# Swapping residues in a minibinder against an OmpR/PhoB-type domain

The binder covers a patch of strands and adjoining loops on an OmpR/PhoB-type domain-containing protein from Alphaproteobacteria. This surface mixes hydrophobic side chains, exposed backbone groups and a few charges.

Target sequence: MERALERPAPRRLLVGDVDLDPRTRSVKRGGRHVRIGPKEFRLLESLMEQPGRVLSRDELLRAVWGHAAEVELRTVDAHVSRLRRALVRGRESDPIETFRGVGYSFVER

Starting minibinder, 70 residues: SEELKEEFREKIKEVKTNEEFIAFLKELGKNVKDKDFIKEMVKAFMKRKTSSVEAADVYNELMDEAEAAQ

Predicted starting complex, target first:
């Protein structure tokens, strides 16, 4: 019997070799722990929830900082840059695509 | 011209795949150097579809070419 009301639970996301677990707030890439801050985690989670979909800088700003924050769009770019530096080590591919002036997507390489 | 842009607005509605979108972008870049219009076309497609690595590369190259034509 289906419950009368269900809320979506945070769920583990696995796209390519990147594994995000919102319950433990942990990120692994090919088994390696990726250390990132809370904002980078939320950014990554937002992108990985819809793999391949381009999320605009405005969408990312709202998802991570909320609609009321006085945070400029360039703050999104800075946090994406930090996220990239944490995700890409050695010869690992960059899983984040940039559409300049539009937004970002997370793609499986 | 505005007539040409309207042709592209109609054409984007028939674009279904990333391969077709890449071809669309290449044709757009030969004919239109208006950065805002190029962004409009990308946003129209991305509301419906997922991106690809090649599509991002082609788009960013088009933006570079449009900027150089300013």
């Amino acid at each position: 019997m289906e419950r009368a009301l269900e809320r979506p639970a945070p769920r583990r996301l696995l796209v390519g070799d990147v594994d995000l677990d919102p319950r433990t707030r942990s990120v692994k890439r090919g088994g390696r722990h990726v250390r990132i801050g809370p904002k980078e985690f939320r950014l990554l989670e937002s992108l990985m929830e819809q793999p391949g979909r381009v999320l605009s800088r405005d969408e990312l700003l709202r998802a991570v900082w909320g609609h009321a924050a006085e945070v400029e769009l360039r703050t999104v770019d800075a946090h994406v840059s930090r996220l990239r530096r944490a995700l890409v080590r050695g010869r690992e591919s960059d899983p984040i695509e940039t559409f300049r002036g539009v937004g970002y997507s997370f793609v499986e390489r | 011209s505005e007539e040409l842009k309207e042709e592209f607005r109609e054409k984007i509605k028939e674009v279904k795949t990333n391969e077709e979108f890449i071809a669309f972008l290449k044709e757009l870049g030969k004919n239109v150097k208006d950065k805002d219009f190029i962004k409009e076309m990308v946003k129209a497609f991305m509301k419906r579809k997922t991106s690809s690595v090649e599509a991002a590369d082609v788009y960013n190259e088009l933006m570079d070419e449009a900027e150089a034509a300013q």

The binder meets the patch with helix 3, helix 4 and the loop between them. At the start, its V42, S51, A56 and Y59 surround target F99, its M46 rests against target V54, and its N60 and D64 engage target R100.

All structures and outcomes here reflect how a computational model sees the interface, and none is a laboratory measurement. Each variant is built on and compared with the baseline, the best design up to that point.

## S51P

Binder S51, in the loop, touches target F99 and hydrogen bonds to target S105 and the G52 backbone. With proline here, predicted binding is stronger, and the variant becomes the baseline. P51 keeps only the F99 contact, while binder K39 reaches target G101. Proline may stiffen the loop enough to offset the lost hydrogen bonds.

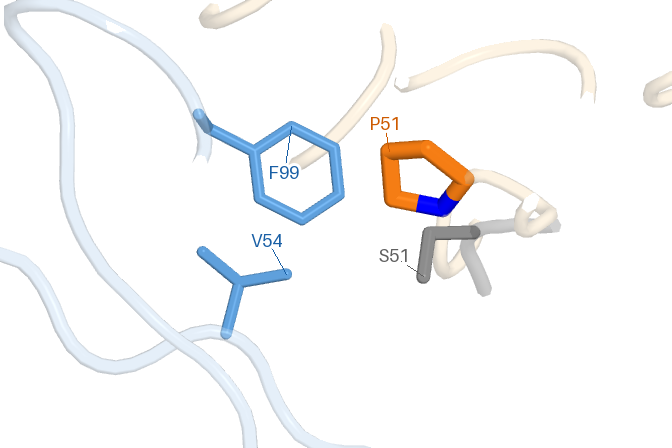
S51P near target V54 and F99, with the old binder laid onto the new pose, the old side chain gray, the new one orange and target residues blue. Throughout, dashed lines are the polar contacts of just the one model drawn; the description keeps to bonds found in a majority of the models.

## D64Y

On binder helix 4, D64 forms a salt bridge with target R100. The swap to tyrosine is predicted to impair binding, so D64 stays. The variant has no reliably modelled placement, but losing the charge pair is a plausible cost.

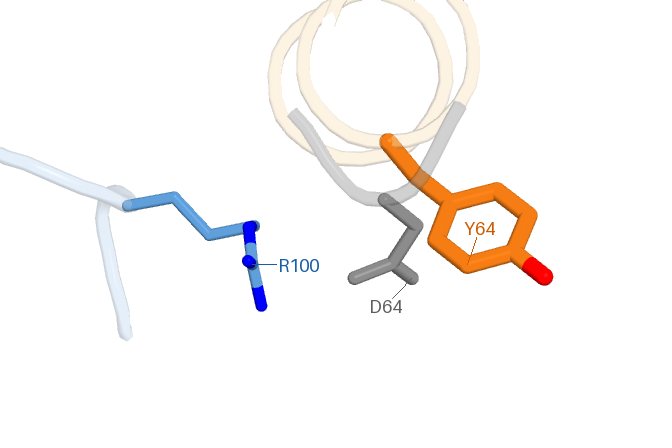
D64Y beside target R100.

## S52F

Binder loop residue S52 has no consistent partner on the target. Phenylalanine is superior by the score and is carried forward. The binder shifts, with F52 lying against target V54 and F99 and making a backbone hydrogen bond to G52. Binder M46 gains target S56, and binder A55 meets F99 as P51 leaves it. Added hydrophobic burial probably contributes.

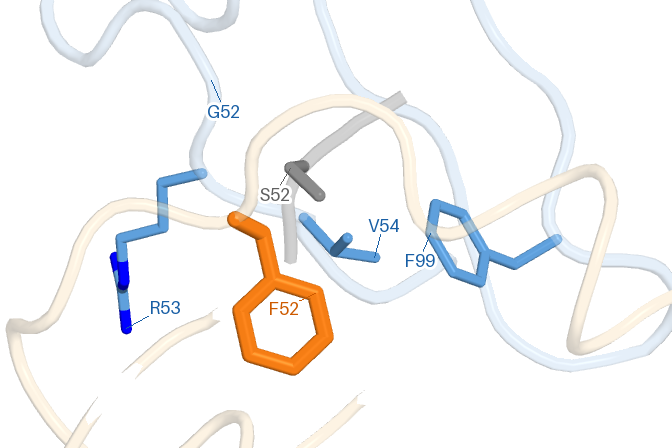
S52F with target G52, R53, V54 and F99, the old binder laid onto the new pose.

## K43Q

K43, on binder helix 3, only grazes target V102. Glutamine is predicted to be deleterious and is not kept. It brushes V102 just as lightly, while binder K39 loses its contact with that valine. These small changes do not clearly explain the result.

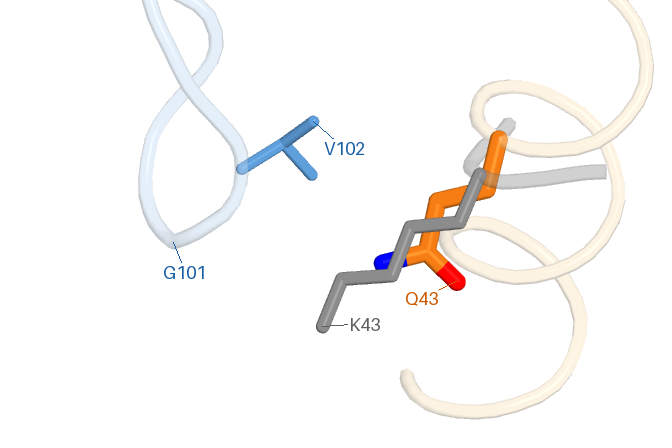
K43Q near target G101 and V102.

## A56S

Binder A56, on helix 4, sits against target E97 and F99. Predicted binding is weaker with serine, and the baseline stands. S56 retains F99 and hydrogen bonds to E97, and binder V53 picks up target V107. The new bond may not repay the cost of burying a hydroxyl beside a hydrophobic ring.

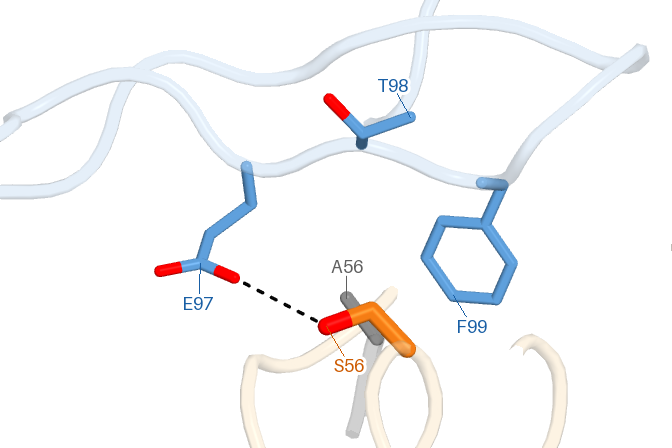
A56S with target E97, T98 and F99.

## M46Q and E54P

On helix 3, binder M46 contacts target V54, S56 and V102, and its backbone hydrogen bonds to R53. Binder E54, on helix 4, just reaches target E97. The double variant is far inferior by the score and is dropped. Its placement is uncertain. Lost hydrophobic packing or proline strain in the helix could be responsible, and the two cannot be separated here.

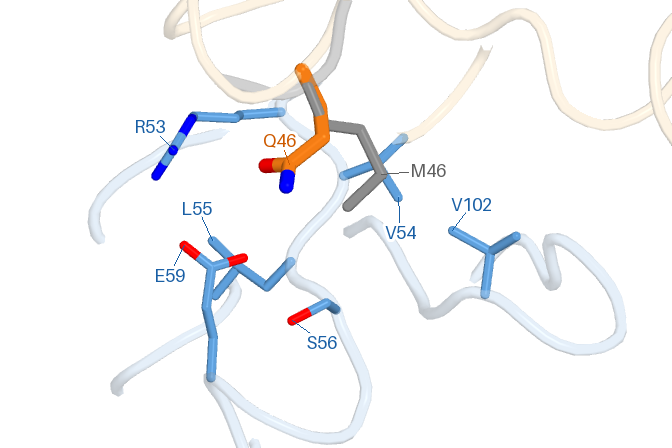
M46Q laid onto the baseline pose, near target R53, V54, S56 and V102.

## E54R

This swap reverses the charge of binder E54, which skims target E97. It is predicted to impair binding, leaving the baseline unchanged. R54 leans on target V107, but the backbone hydrogen bond between binder F52 and target G52 disappears, which suggests a disturbance of the neighboring loop.

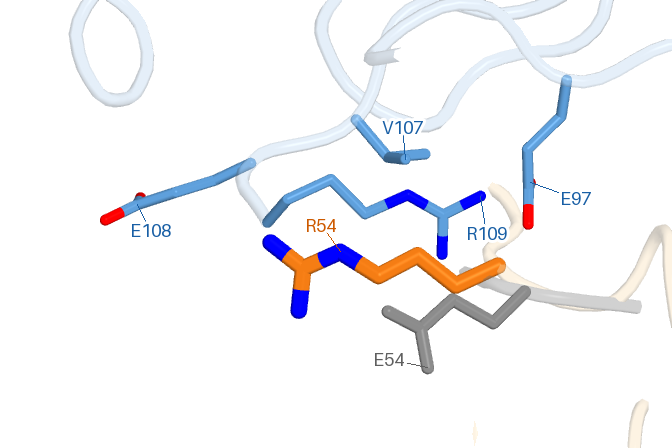
E54R with target E97, V107, E108 and R109.

## F52S and A56M

Binder F52 covers target V54 and F99 and bonds to the G52 backbone, while binder A56 touches target E97 and F99. With both swapped, predicted binding is much weaker, and the pair is discarded. No dependable bound arrangement emerges, so contacts cannot apportion the loss.

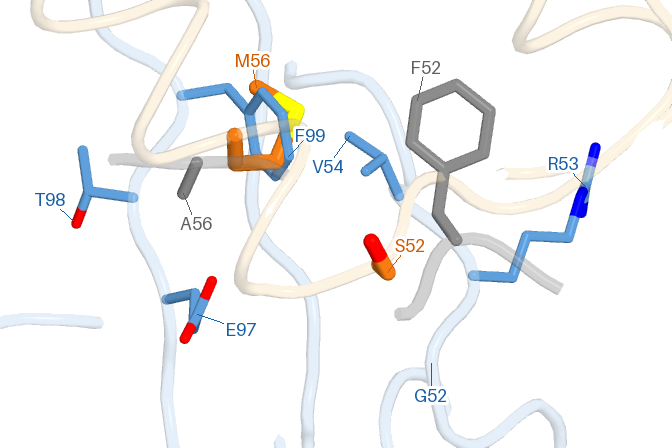
F52S and A56M laid onto the baseline pose, near target G52, V54, E97 and F99.

## F45Y and A56M

Binder F45, on helix 3, makes no lasting target contact, and A56 still adjoins target E97 and F99. This pair is predicted to improve binding greatly, and both swaps enter the baseline.

Y45 has no steady partner either, whereas M56 spans target V54 and F99. The binder loop rearranges its contacts: T50 touches and hydrogen bonds to target R53, P51 pairs with the V54 backbone, and F52 gives up G52 and V54. Methionine plausibly fills hydrophobic space that alanine cannot reach, although neither swap is tested alone.

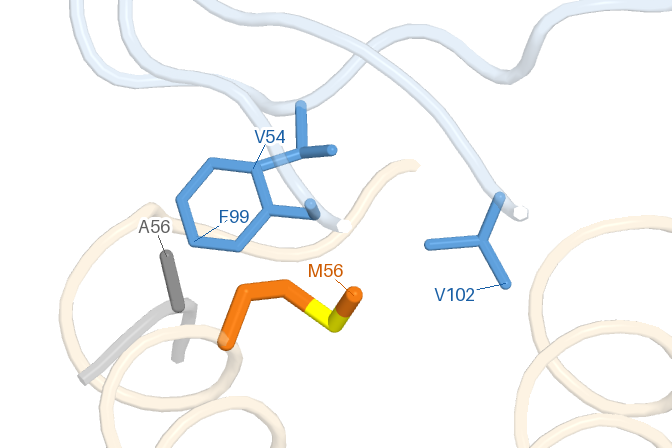
A56M with target V54, F99 and V102, the old binder laid onto the new pose.

## F52S and D57R

Binder F52 now rests on target R53, and D57, on binder helix 4, lies near the similarly charged target E97. The variant is inferior by the score and is set aside. R57 forms a salt bridge with E97 but also approaches the positive target R109. S52 hardly reaches target V54, binder T50 loses R53, and binder M46 loses V54. These losses may outweigh the new charge pair.

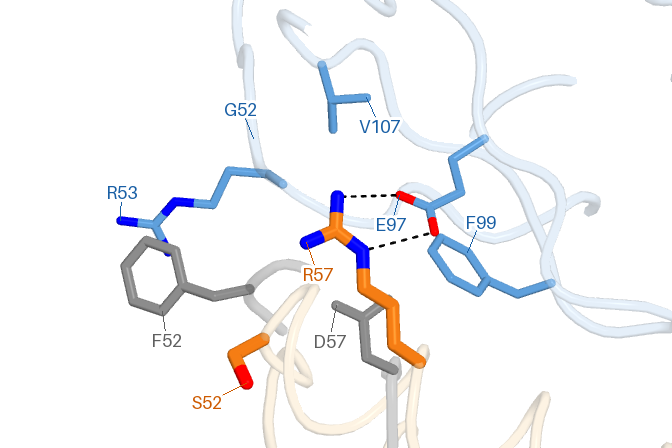
F52S and D57R with target G52, R53, E97, F99 and V107.

## K49N

K49, in the binder loop, has no persistent contact with the target. Asparagine is predicted to be beneficial and joins the baseline. It has no such contact either, so the interface offers no explanation. An effect on the loop's preferred shape is possible.

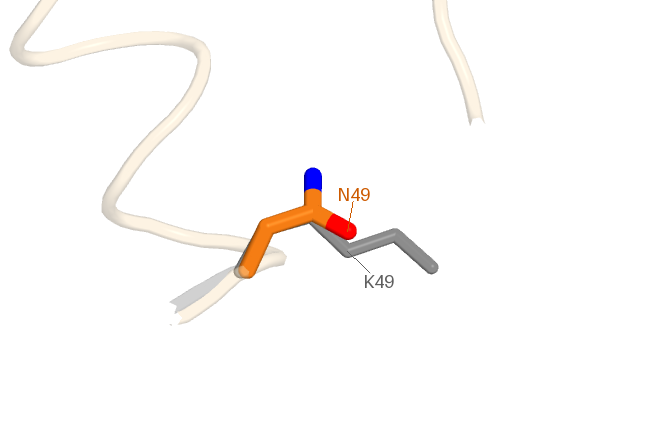
K49N, with no target residue close enough to draw.

## N60Q

Binder N60, on helix 4, touches target F99 and hydrogen bonds to the T98 backbone and, through its own backbone, to R100. Glutamine makes predicted binding far weaker, so N60 remains. Q60 keeps F99 but neither bond, while binder V53 loses target V107 and binder Y59 loses F99. The extra methylene probably pushes the amide out of register and displaces its neighbors.

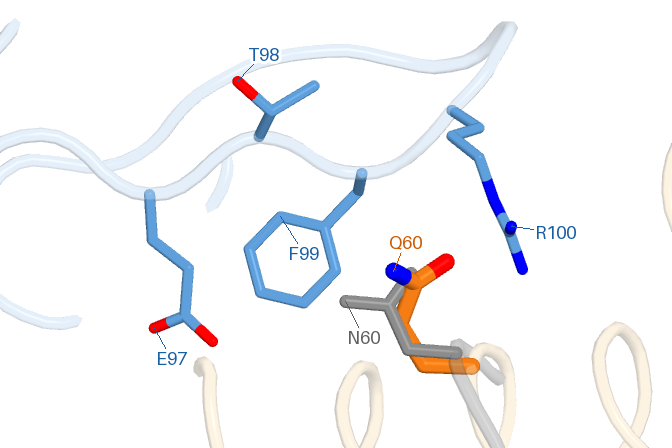
N60Q with target E97, T98, F99 and R100.

## T50S and F52S

Both binder loop residues lie against target R53, and the T50 backbone also hydrogen bonds to it. The two serines are predicted to be strongly deleterious and are rejected. The binder cannot be placed with confidence, perhaps because smaller side chains offer R53 too little surface.

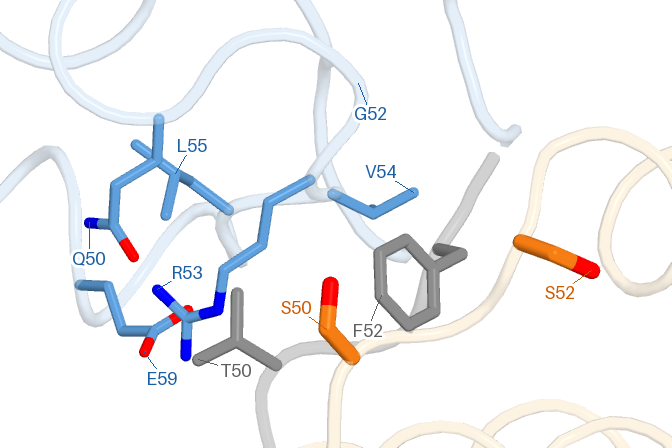
T50S and F52S near target Q50, G52, R53 and V54.

## F52S

Here binder F52, which contacts target R53, changes alone. The variant is far inferior by the score, and phenylalanine stays. The bound geometry is unresolved, but the single swap shows that this side chain matters in the current baseline. Its ring probably helps seat the loop, consistent with the losses in every pair containing F52S.

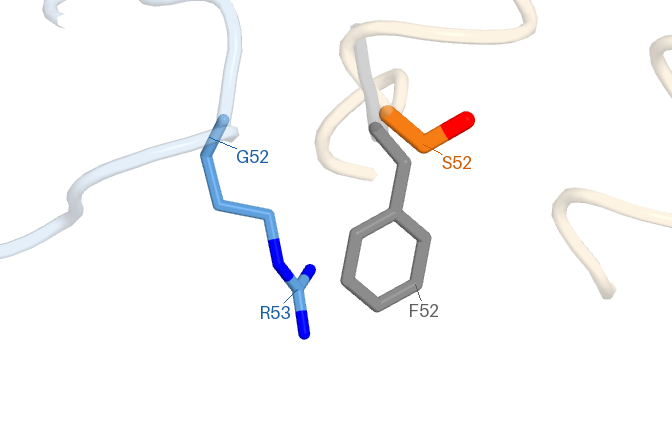
F52S laid onto the baseline pose, beside target G52 and R53.

## Y59F

On helix 4, binder Y59 nestles against target F99 and V102 and hydrogen bonds to the R100 backbone. Removing its hydroxyl is predicted to impair binding severely, so tyrosine is retained. F59 preserves both packing contacts, which points to the missing hydrogen bond as the likely cause.

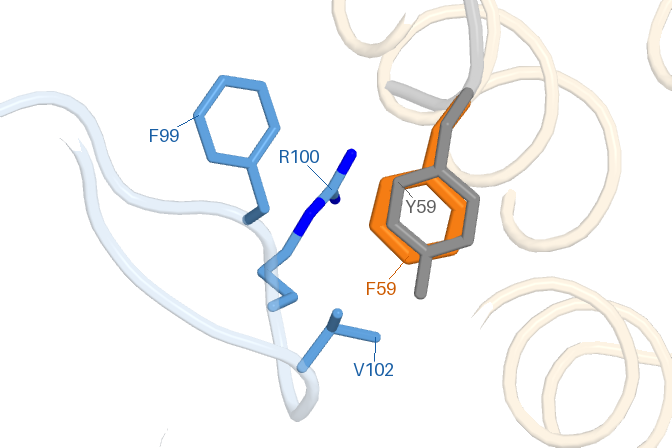
Y59F with target F99, R100 and V102.

## V53Q

Binder V53, on helix 4, contacts target G52, F99 and V107 and shares a backbone hydrogen bond with G52. Predicted binding is much weaker with glutamine, and the baseline holds. Q53 keeps that bond, F99 and V107, and adds target E97 and a hydrogen bond to S105, but no longer packs against G52. A compact nonpolar side chain seems to suit this spot better than a long polar one.

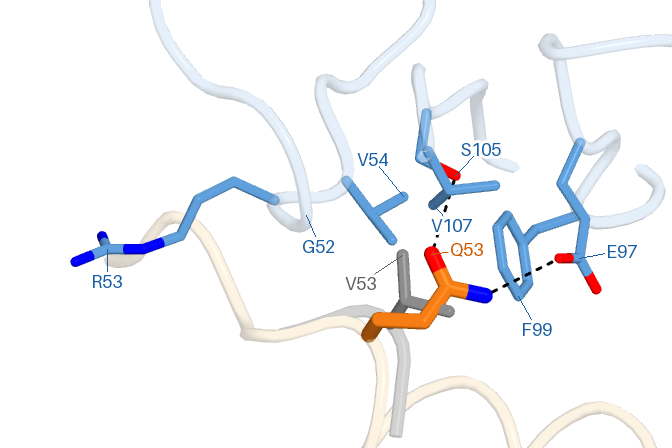
V53Q with target G52, E97, F99, S105 and V107.

## The design with F45Y, K49N, S51P, S52F and A56M

The best design overall carries these five swaps. It is far superior to the start by the score, and its interface is modelled with confidence.

Final sequence: SEELKEEFREKIKEVKTNEEFIAFLKELGKNVKDKDFIKEMVKAYMKRNTPFVEAMDVYNELMDEAEAAQ

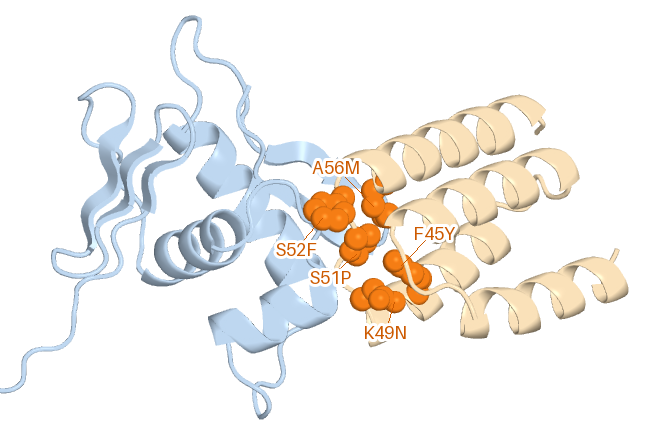
The whole final complex, with the target pale blue, the binder pale orange and side chains that differ from the start as orange spheres.

## What this target wants from a binder

The predictions favor hydrophobic cover over target V54, F99, V102 and V107. In the binder, this comes from a compact valine at 53, the ring of Y59 and methionines at 46 and 56, although the evidence for both methionines rests on paired swaps. In the loop, they favor asparagine at 49, proline at 51 and an aromatic ring at 52, which joins T50 against target R53.

Around target T98 and R100, the predictions reward precise polar groups on the binder: the hydroxyl of Y59, the short amide of N60 and the negative charge of D64. They argue against removing or extending those groups, shrinking F52 to serine, or placing polar side chains at 53 and 56, even when these gain a hydrogen bond.